Engineer: The target is bacterial 5-hydroxyisourate hydrolase: MATATSVSTHILDTSLGRPAPGVPVELSVRPAGGADWAAHAASRTDPDGRCKDLPALPEGTTHVRLRFETESRGPFFPEVTVVFAVEPGEHYHVPLLLTPFGYSVYRGS

The starting minibinder is: HHHHNYTPAQLEEMADETFDIIDVAQHLKANGLLGDKRRVVRYAREQLEEYAEEGDPAITRELAREINEVAQ

Backbone model:
Amino acid sequence: MATATSVSTHILDTSLGRPAPGVPVELSVRPAGGADWAAHAASRTDPDGRCKDLPALPEGTTHVRLRFETESRGPFFPEVTVVFAVEPGEHYHVPLLLTPFGYSVYRGS
Amino acid sequence: HHHHNYTPAQLEEMADETFDIIDVAQHLKANGLLGDKRRVVRYAREQLEEYAEEGDPAITRELAREINEVAQ
């Protein structure tokens, strides 16, 4: 049984030190070779600012795109888009740390 | 503040969330964002206080240790 590749995220407003609930999150995928992005899932962060309900990625996925609709958190960043590479069978927890005029994205533990 | 309502699954989620918040604080500390780190640590302590009302004492001690460590 092959282990699926999966993605989760966690949004915090670090200027407040609080989670960012209710932020829409869109997940898109693509295989190697430069194909166009395919929409895979859409969700929202829960009361803890987490998105843990994203379905496993299709087999053959090599890249992931997360689009955060951050307009409700402030006008400077109406959206944040992050693209990263993935390997088969791994889990990728990718938090977004957001302030009014800055953000940080990284692969968490 | 009524604390008796948590199921074992809910308590597990609360502990997991607190560990995730500590990870964020560790990242902020490593990058020199100490003001942001202090605010996130404050939130981690609030989450631990909630967990500790009904949670596992051993897990509570572990979380407290990790929070105190990153706070320094």

Analyst: All structures and binding effects here come from computation, not measurement.

Engineer: The first design makes E17Q and H27F. Binder Glu17 hydrogen-bonds to target His10, forms a salt bridge with Arg50 and lies against the like-charged Asp48. Binder His27 hydrogen-bonds to target Ser104 and rests on Tyr106. What happens?

Analyst: Predicted binding is greatly reduced, so the start remains the running best. The variant cannot be placed reliably on the target, leaving no contacts to explain the loss or separate the changes.

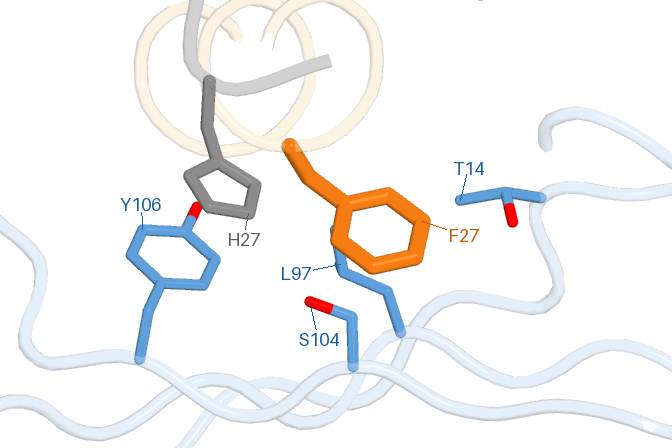
H27F is overlaid on the earlier pose, with the old side chain gray, the new one orange and target Leu97, Ser104 and Tyr106 blue. Throughout, dashed lines are the polar contacts of just the one model drawn; a bond that most other predictions lack is treated as absent in the text.

Engineer: What about V40M? Val40, on the binder's second helix, touches target Leu12.

Analyst: This is predicted to strengthen binding, and it becomes the running best. Met40 reaches target Thr14 and Gly17, while binder Ile21 now meets target Leu12. The longer, flexible side chain probably fills this surface better than valine.

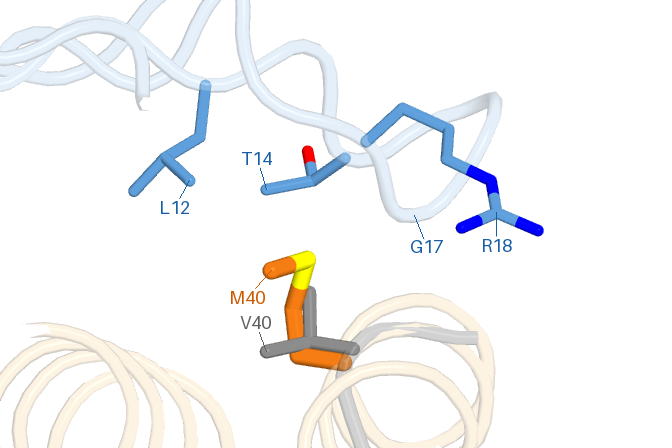
V40M is shown with target Leu12, Thr14 and Gly17.

Engineer: Next come D23H and D36N. Binder Asp23 hydrogen-bonds to target Tyr106 and Ser109, and binder Asp36 touches and hydrogen-bonds to target Thr14.

Analyst: The pair is expected to hurt badly and is dropped. His23 keeps only the Ser109 bond, and Asn36 touches Thr14 without bonding to it. Losing those hydrogen bonds may be the cost, though neither change is tested alone.

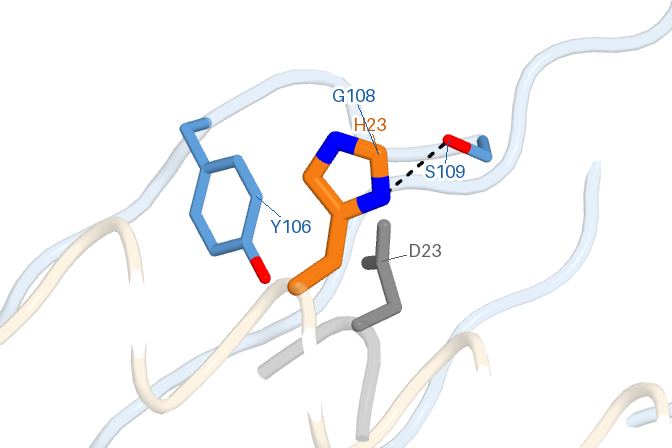
D23H appears beside target Tyr106, Gly108 and Ser109.

Engineer: And D20Y with H27F? Binder Asp20 forms a salt bridge with target Arg50, while binder His27 leans on target Tyr106.

Analyst: Together they are predicted to destabilize the complex severely, so the running best stands. No dependable binding arrangement emerges. Trading a charge partner of Arg50 for a bulky ring is a plausible cause, but an unproven one.

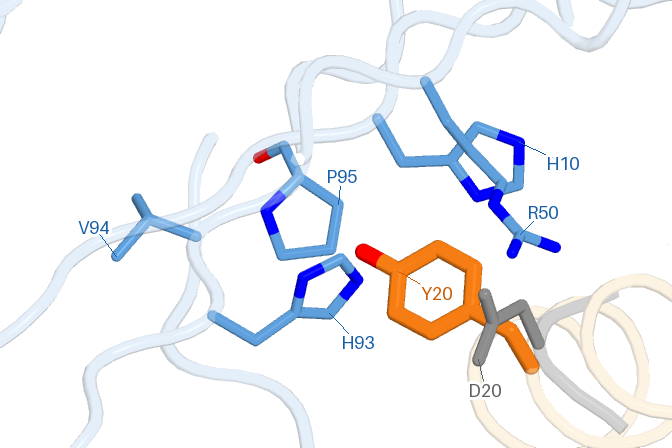
D20Y is superimposed on the earlier pose near target His10, Arg50 and His93.

Engineer: How do V24D and D36Q fare? Binder Val24 sits against target Leu12 and Leu97, and binder Asp36 hydrogen-bonds to target Thr14.

Analyst: Predicted binding is improved, and both join Met40 in the running best. Asp24 hydrogen-bonds to target His10 and Tyr106, adds a backbone bond to Tyr106 and still touches Leu97. Gln36 keeps the Thr14 bond and extends to target Thr99. Either change could be responsible. The gains apparently outweigh losses nearby, where binder Glu17 and Asp23 give up their side-chain bonds to target His10 and Tyr106, and binder Ile21 leaves target Leu12.

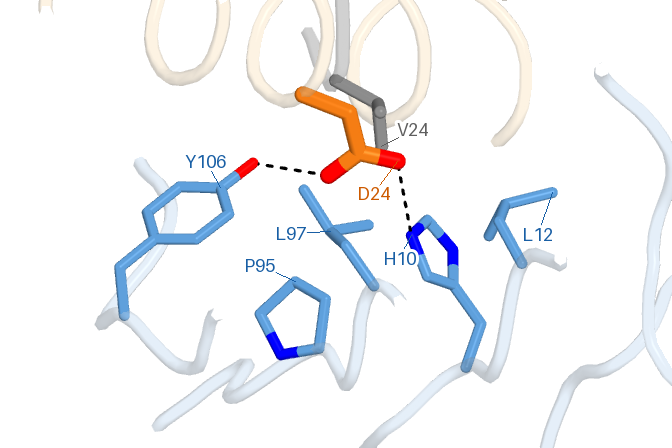
V24D is drawn among target His10, Leu12, Leu97 and Tyr106.

Engineer: What does D24P do, replacing the aspartate that contacts target His10, Leu97 and Tyr106?

Analyst: It is predicted to be very harmful, so Asp24 stays. The binder's position becomes uncertain. Proline lacks the amide hydrogen that a helix relies on, so it probably distorts the first helix where it meets the target.

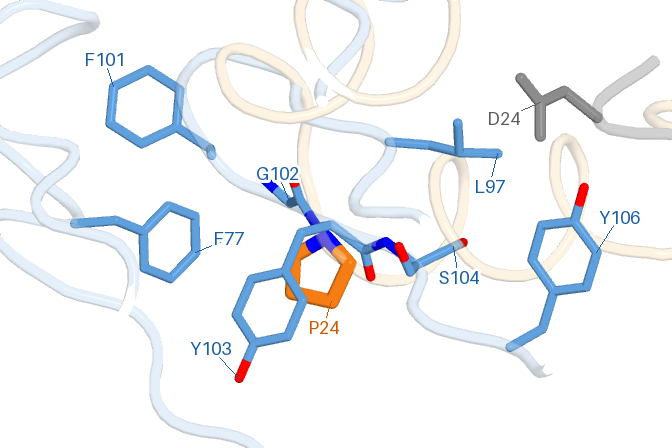
D24P is laid onto the earlier pose by target Leu97, Ser104 and Tyr106.

Engineer: Take Y43W and E46D, on the second helix. Binder Tyr43 lies over target Arg18 and Pro19, and binder Glu46 forms a salt bridge with that arginine.

Analyst: This design is predicted to weaken binding sharply and is set aside. Trp43 keeps both contacts and adds target Leu12 and Gly17, but binder Met40 loses its contact with Leu12, and Asp46 has no lasting partner. Aspartate may be too short for Arg18, and tryptophan may crowd the methionine.

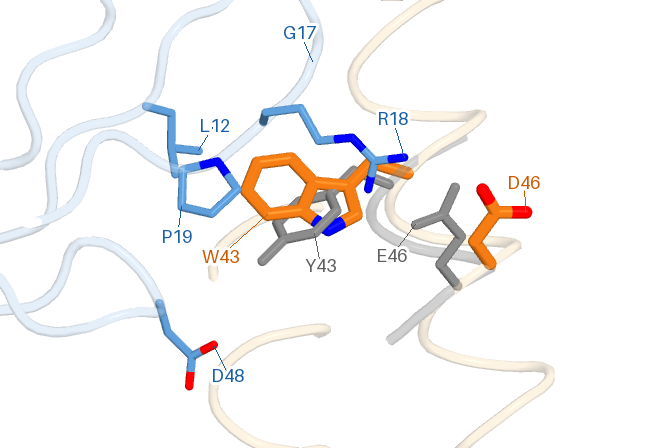
Y43W and E46D are shown with target Leu12, Gly17, Arg18 and Pro19.

Engineer: Now D24A with H27F. Binder Asp24 hydrogen-bonds to target His10 and Tyr106 and touches Leu97, while binder His27 rests on target Tyr106.

Analyst: The combination is predicted to stabilize the complex and becomes the running best. Ala24 retains the Leu97 contact and the backbone bond to Tyr106. Phe27 spreads across target Leu97, Ser104 and Tyr106, and binder Glu17 and Asp23 recover their side-chain bonds to His10 and Tyr106. Phenylalanine probably suits this largely nonpolar patch, while alanine may free polar partners for its neighbours. Neither earns the credit alone, especially as H27F also appears in designs that fare much worse.

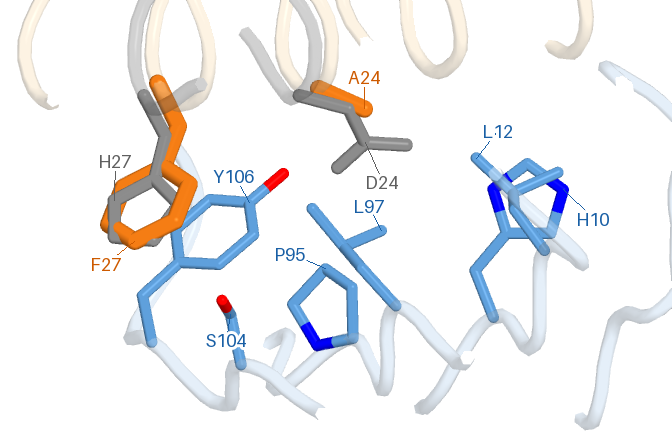
D24A and H27F appear with target His10, Leu97, Ser104 and Tyr106.

Engineer: What about Y43Q alone, where the binder's tyrosine covers target Arg18 and Pro19?

Analyst: That is expected to hurt, and Tyr43 is kept. Gln43 hydrogen-bonds to Arg18 but no longer lies against it or Pro19. A polar bond seems a poor substitute for the ring's broad, flat contact.

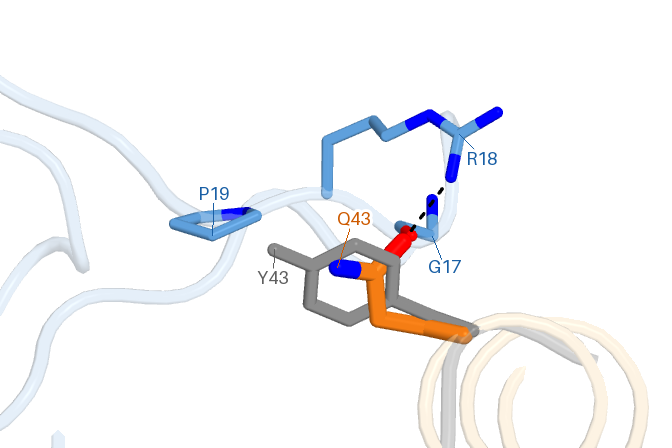
Y43Q is shown beside target Gly17, Arg18 and Pro19.

Engineer: Another design pairs Q36E with E62R. Binder Gln36 hydrogen-bonds to target Thr14 and touches Thr99. Glu62, on the binder's third helix, has no persistent contact with the target.

Analyst: Predicted binding is essentially unchanged, so neither is adopted. Glu36 makes the same contacts as glutamine, and Arg62 stays out of the interface. At position 36, reach may matter more than charge.

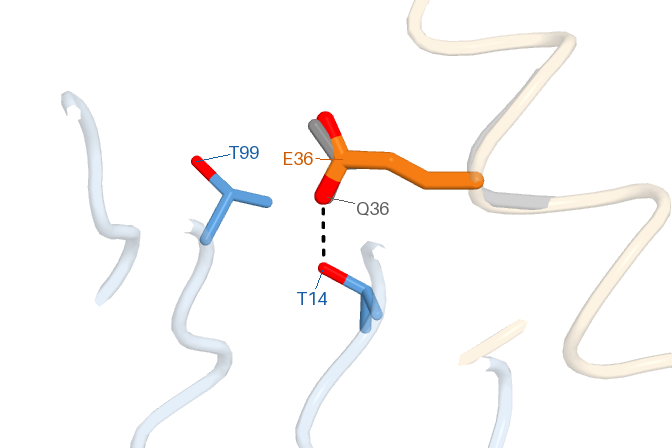
Q36E is drawn with target Thr14 and Thr99.

Engineer: And A24W with M40I? Binder Ala24 touches target Leu97 and bonds to Tyr106 through the backbone. Binder Met40 lies against target Leu12, Thr14 and Gly17.

Analyst: They are predicted to destabilize the complex greatly, and both are discarded. There is no trustworthy placement to inspect. Tryptophan may be too large for the space, and branched isoleucine may lack methionine's reach, but their effects cannot be separated.

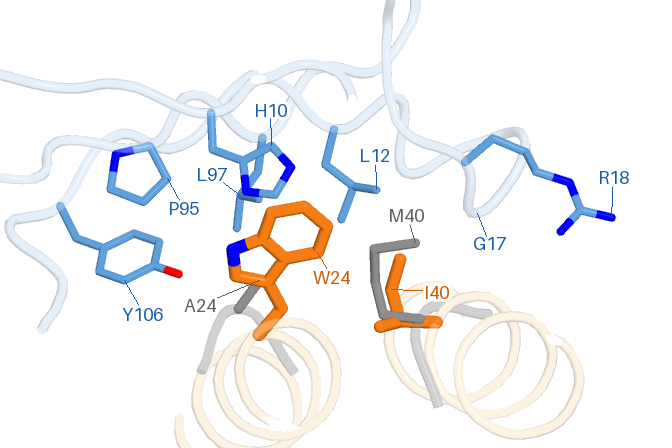
A24W and M40I appear among target Leu12, Gly17, Leu97 and Tyr106.

Engineer: How about R39H and M40Y? Binder Arg39 hydrogen-bonds to the backbone of target Thr14 and Ser15, while Met40 covers target Leu12, Thr14 and Gly17.

Analyst: Predicted binding is much reduced, leaving the running best in place. His39 touches target Ser15 and Leu16 but keeps only the Ser15 backbone bond. Tyr40 preserves methionine's contacts and hydrogen-bonds to Thr14, while binder Gln36 loses its own Thr14 bond and its contact with target Thr99. Histidine may be too short to span the target's loop, and tyrosine may displace the glutamine.

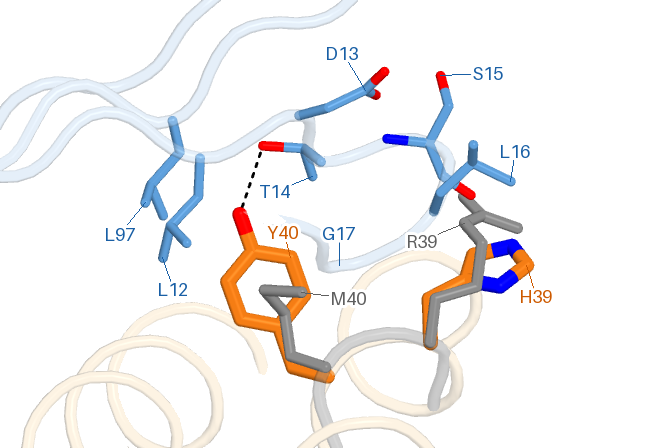
R39H and M40Y are shown along target Leu12, Thr14, Ser15, Leu16 and Gly17.

Engineer: D20E lengthens the binder acid that pairs with target Arg50. What follows?

Analyst: It is predicted to be harmless, with no clear gain, so Asp20 stays. Glu20 holds the salt bridge and adds a hydrogen bond to target His10. The negative charge seems to count for more than side-chain length here.

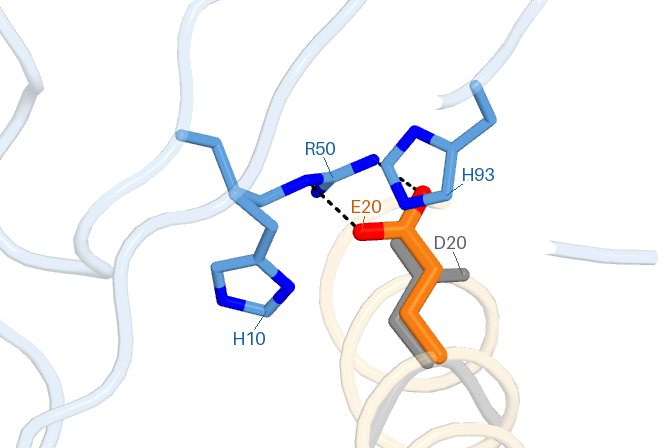
D20E is drawn near target His10, Arg50 and His93.

Engineer: What of E17Y? Binder Glu17 hydrogen-bonds to target His10 and pairs with Arg50, close to the negative Asp48.

Analyst: It is expected neither to help nor to hurt appreciably, and Glu17 remains. Tyr17 lies against all three residues and hydrogen-bonds to the Asp48 backbone. Binder Glu13 picks up a salt bridge to Arg50, while binder Asp23 loses its bond to target Tyr106. New packing and less charge repulsion may balance the lost bonds.

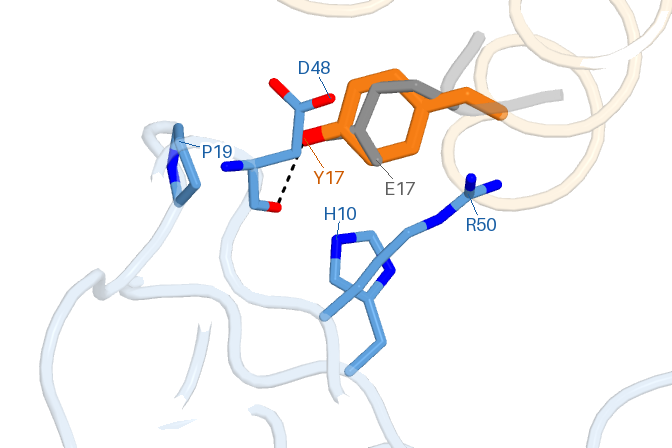
E17Y appears with target His10, Asp48 and Arg50.

Engineer: Consider F27L and L33Y. Binder Phe27 contacts target Leu97, Ser104 and Tyr106, while Leu33, in a binder loop, only grazes Ser104.

Analyst: These are predicted to weaken binding and are not carried forward. Leu27 retains only Tyr106, Tyr33 remains marginal, and binder Asp23 loses its Tyr106 bond. Reduced coverage at position 27 looks the likelier cause, though the loop change may contribute.

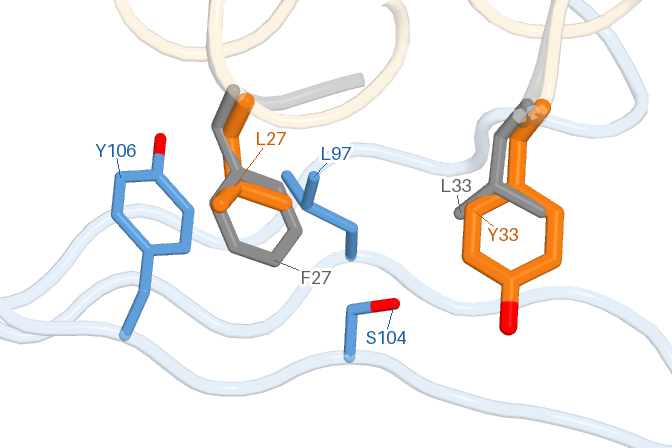
F27L and L33Y are shown by target Leu97, Ser104 and Tyr106.

Engineer: What happens with D20Y and D23M? Binder Asp20 pairs with target Arg50, and binder Asp23 hydrogen-bonds to target Tyr106 and Ser109.

Analyst: The design is predicted to be highly harmful to binding, so both aspartates stay. How it would sit on the target is unclear. Neither replacement carries a negative charge, so the first helix plausibly loses polar anchors.

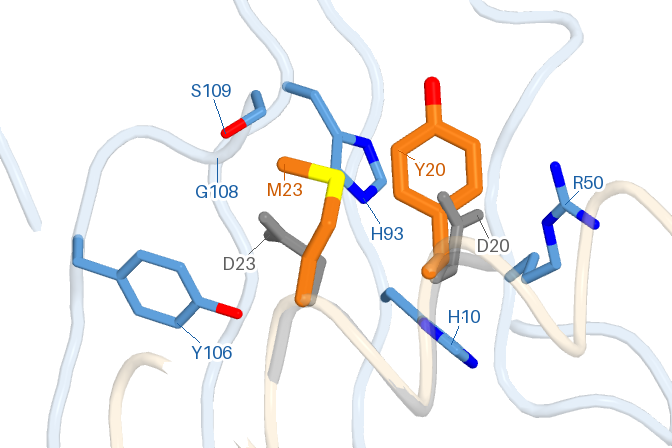
D20Y and D23M are overlaid on the earlier pose near target Arg50, Tyr106 and Ser109.

Engineer: And F27M with Y43W? Binder Phe27 covers target Leu97, Ser104 and Tyr106, and binder Tyr43 covers target Arg18 and Pro19.

Analyst: The pair is expected to hurt a great deal, and the running best holds. Met27 loses Ser104, while Trp43 adds target Leu12 and Gly17. Binder Leu28 gains contact with target Thr14, but binder Asp23 loses its Tyr106 bond and binder Glu17 no longer rests on target Asp48. The larger ring may shift the fit, although the contacts do not clearly explain so large a loss.

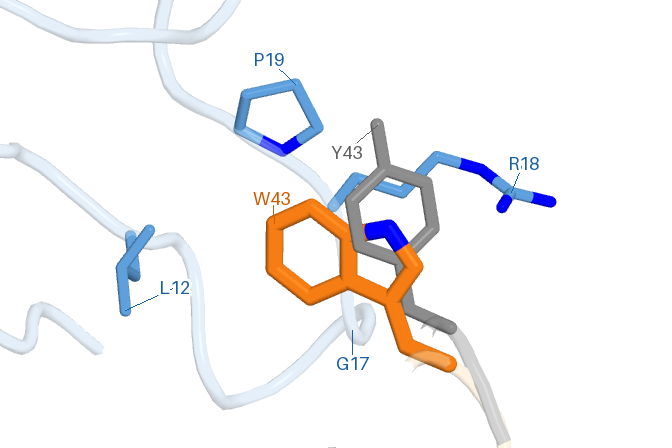
Y43W is drawn against target Leu12, Gly17, Arg18 and Pro19.

Engineer: Which design is best overall?

Analyst: The one carrying V24A, H27F, D36Q and V40M, whose predicted binding is greatly improved over the start and whose interface is modelled with confidence: HHHHNYTPAQLEEMADETFDIIDAAQFLKANGLLGQKRRMVRYAREQLEEYAEEGDPAITRELAREINEVAQ

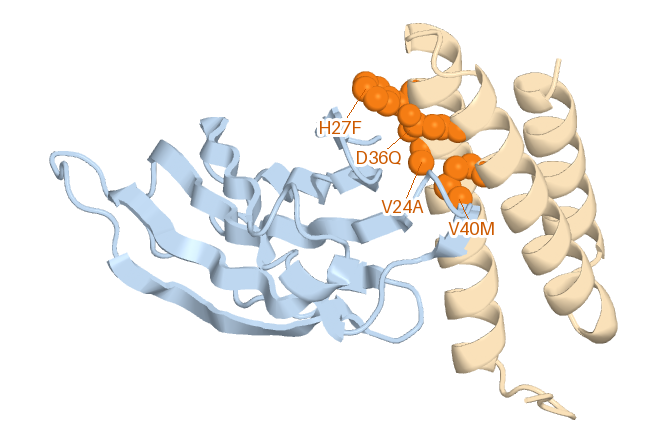
The whole final complex shows the target in pale blue and the binder in pale orange, with side chains that differ from the start as orange spheres.

Engineer: What does this target want from a binder?

Analyst: On the binder's first helix, the predictions favor small Ala24 together with aromatic Phe27 against target Leu97 and Tyr106. They also favor an acid of either length at position 20 for target Arg50, and Asp23 for target Tyr106 and Ser109. Position 17 accepts glutamate or tyrosine.

On the second helix, they favor flexible Met40 over target Leu12, Thr14 and Gly17, and the Tyr43 ring over target Arg18 and Pro19, both supported by single changes. Paired changes suggest glutamine or glutamate at 36 for target Thr14 and Thr99, Arg39 for the target's loop backbone, and Glu46 for target Arg18.

The predictions argue against binder proline at 24 and glutamine at 43. With less certainty about the individual causes, they also disfavor tryptophan at 24 or 43, tyrosine at 20 or 40, leucine or methionine at 27, replacing Asp23, and shortening Arg39 or Glu46.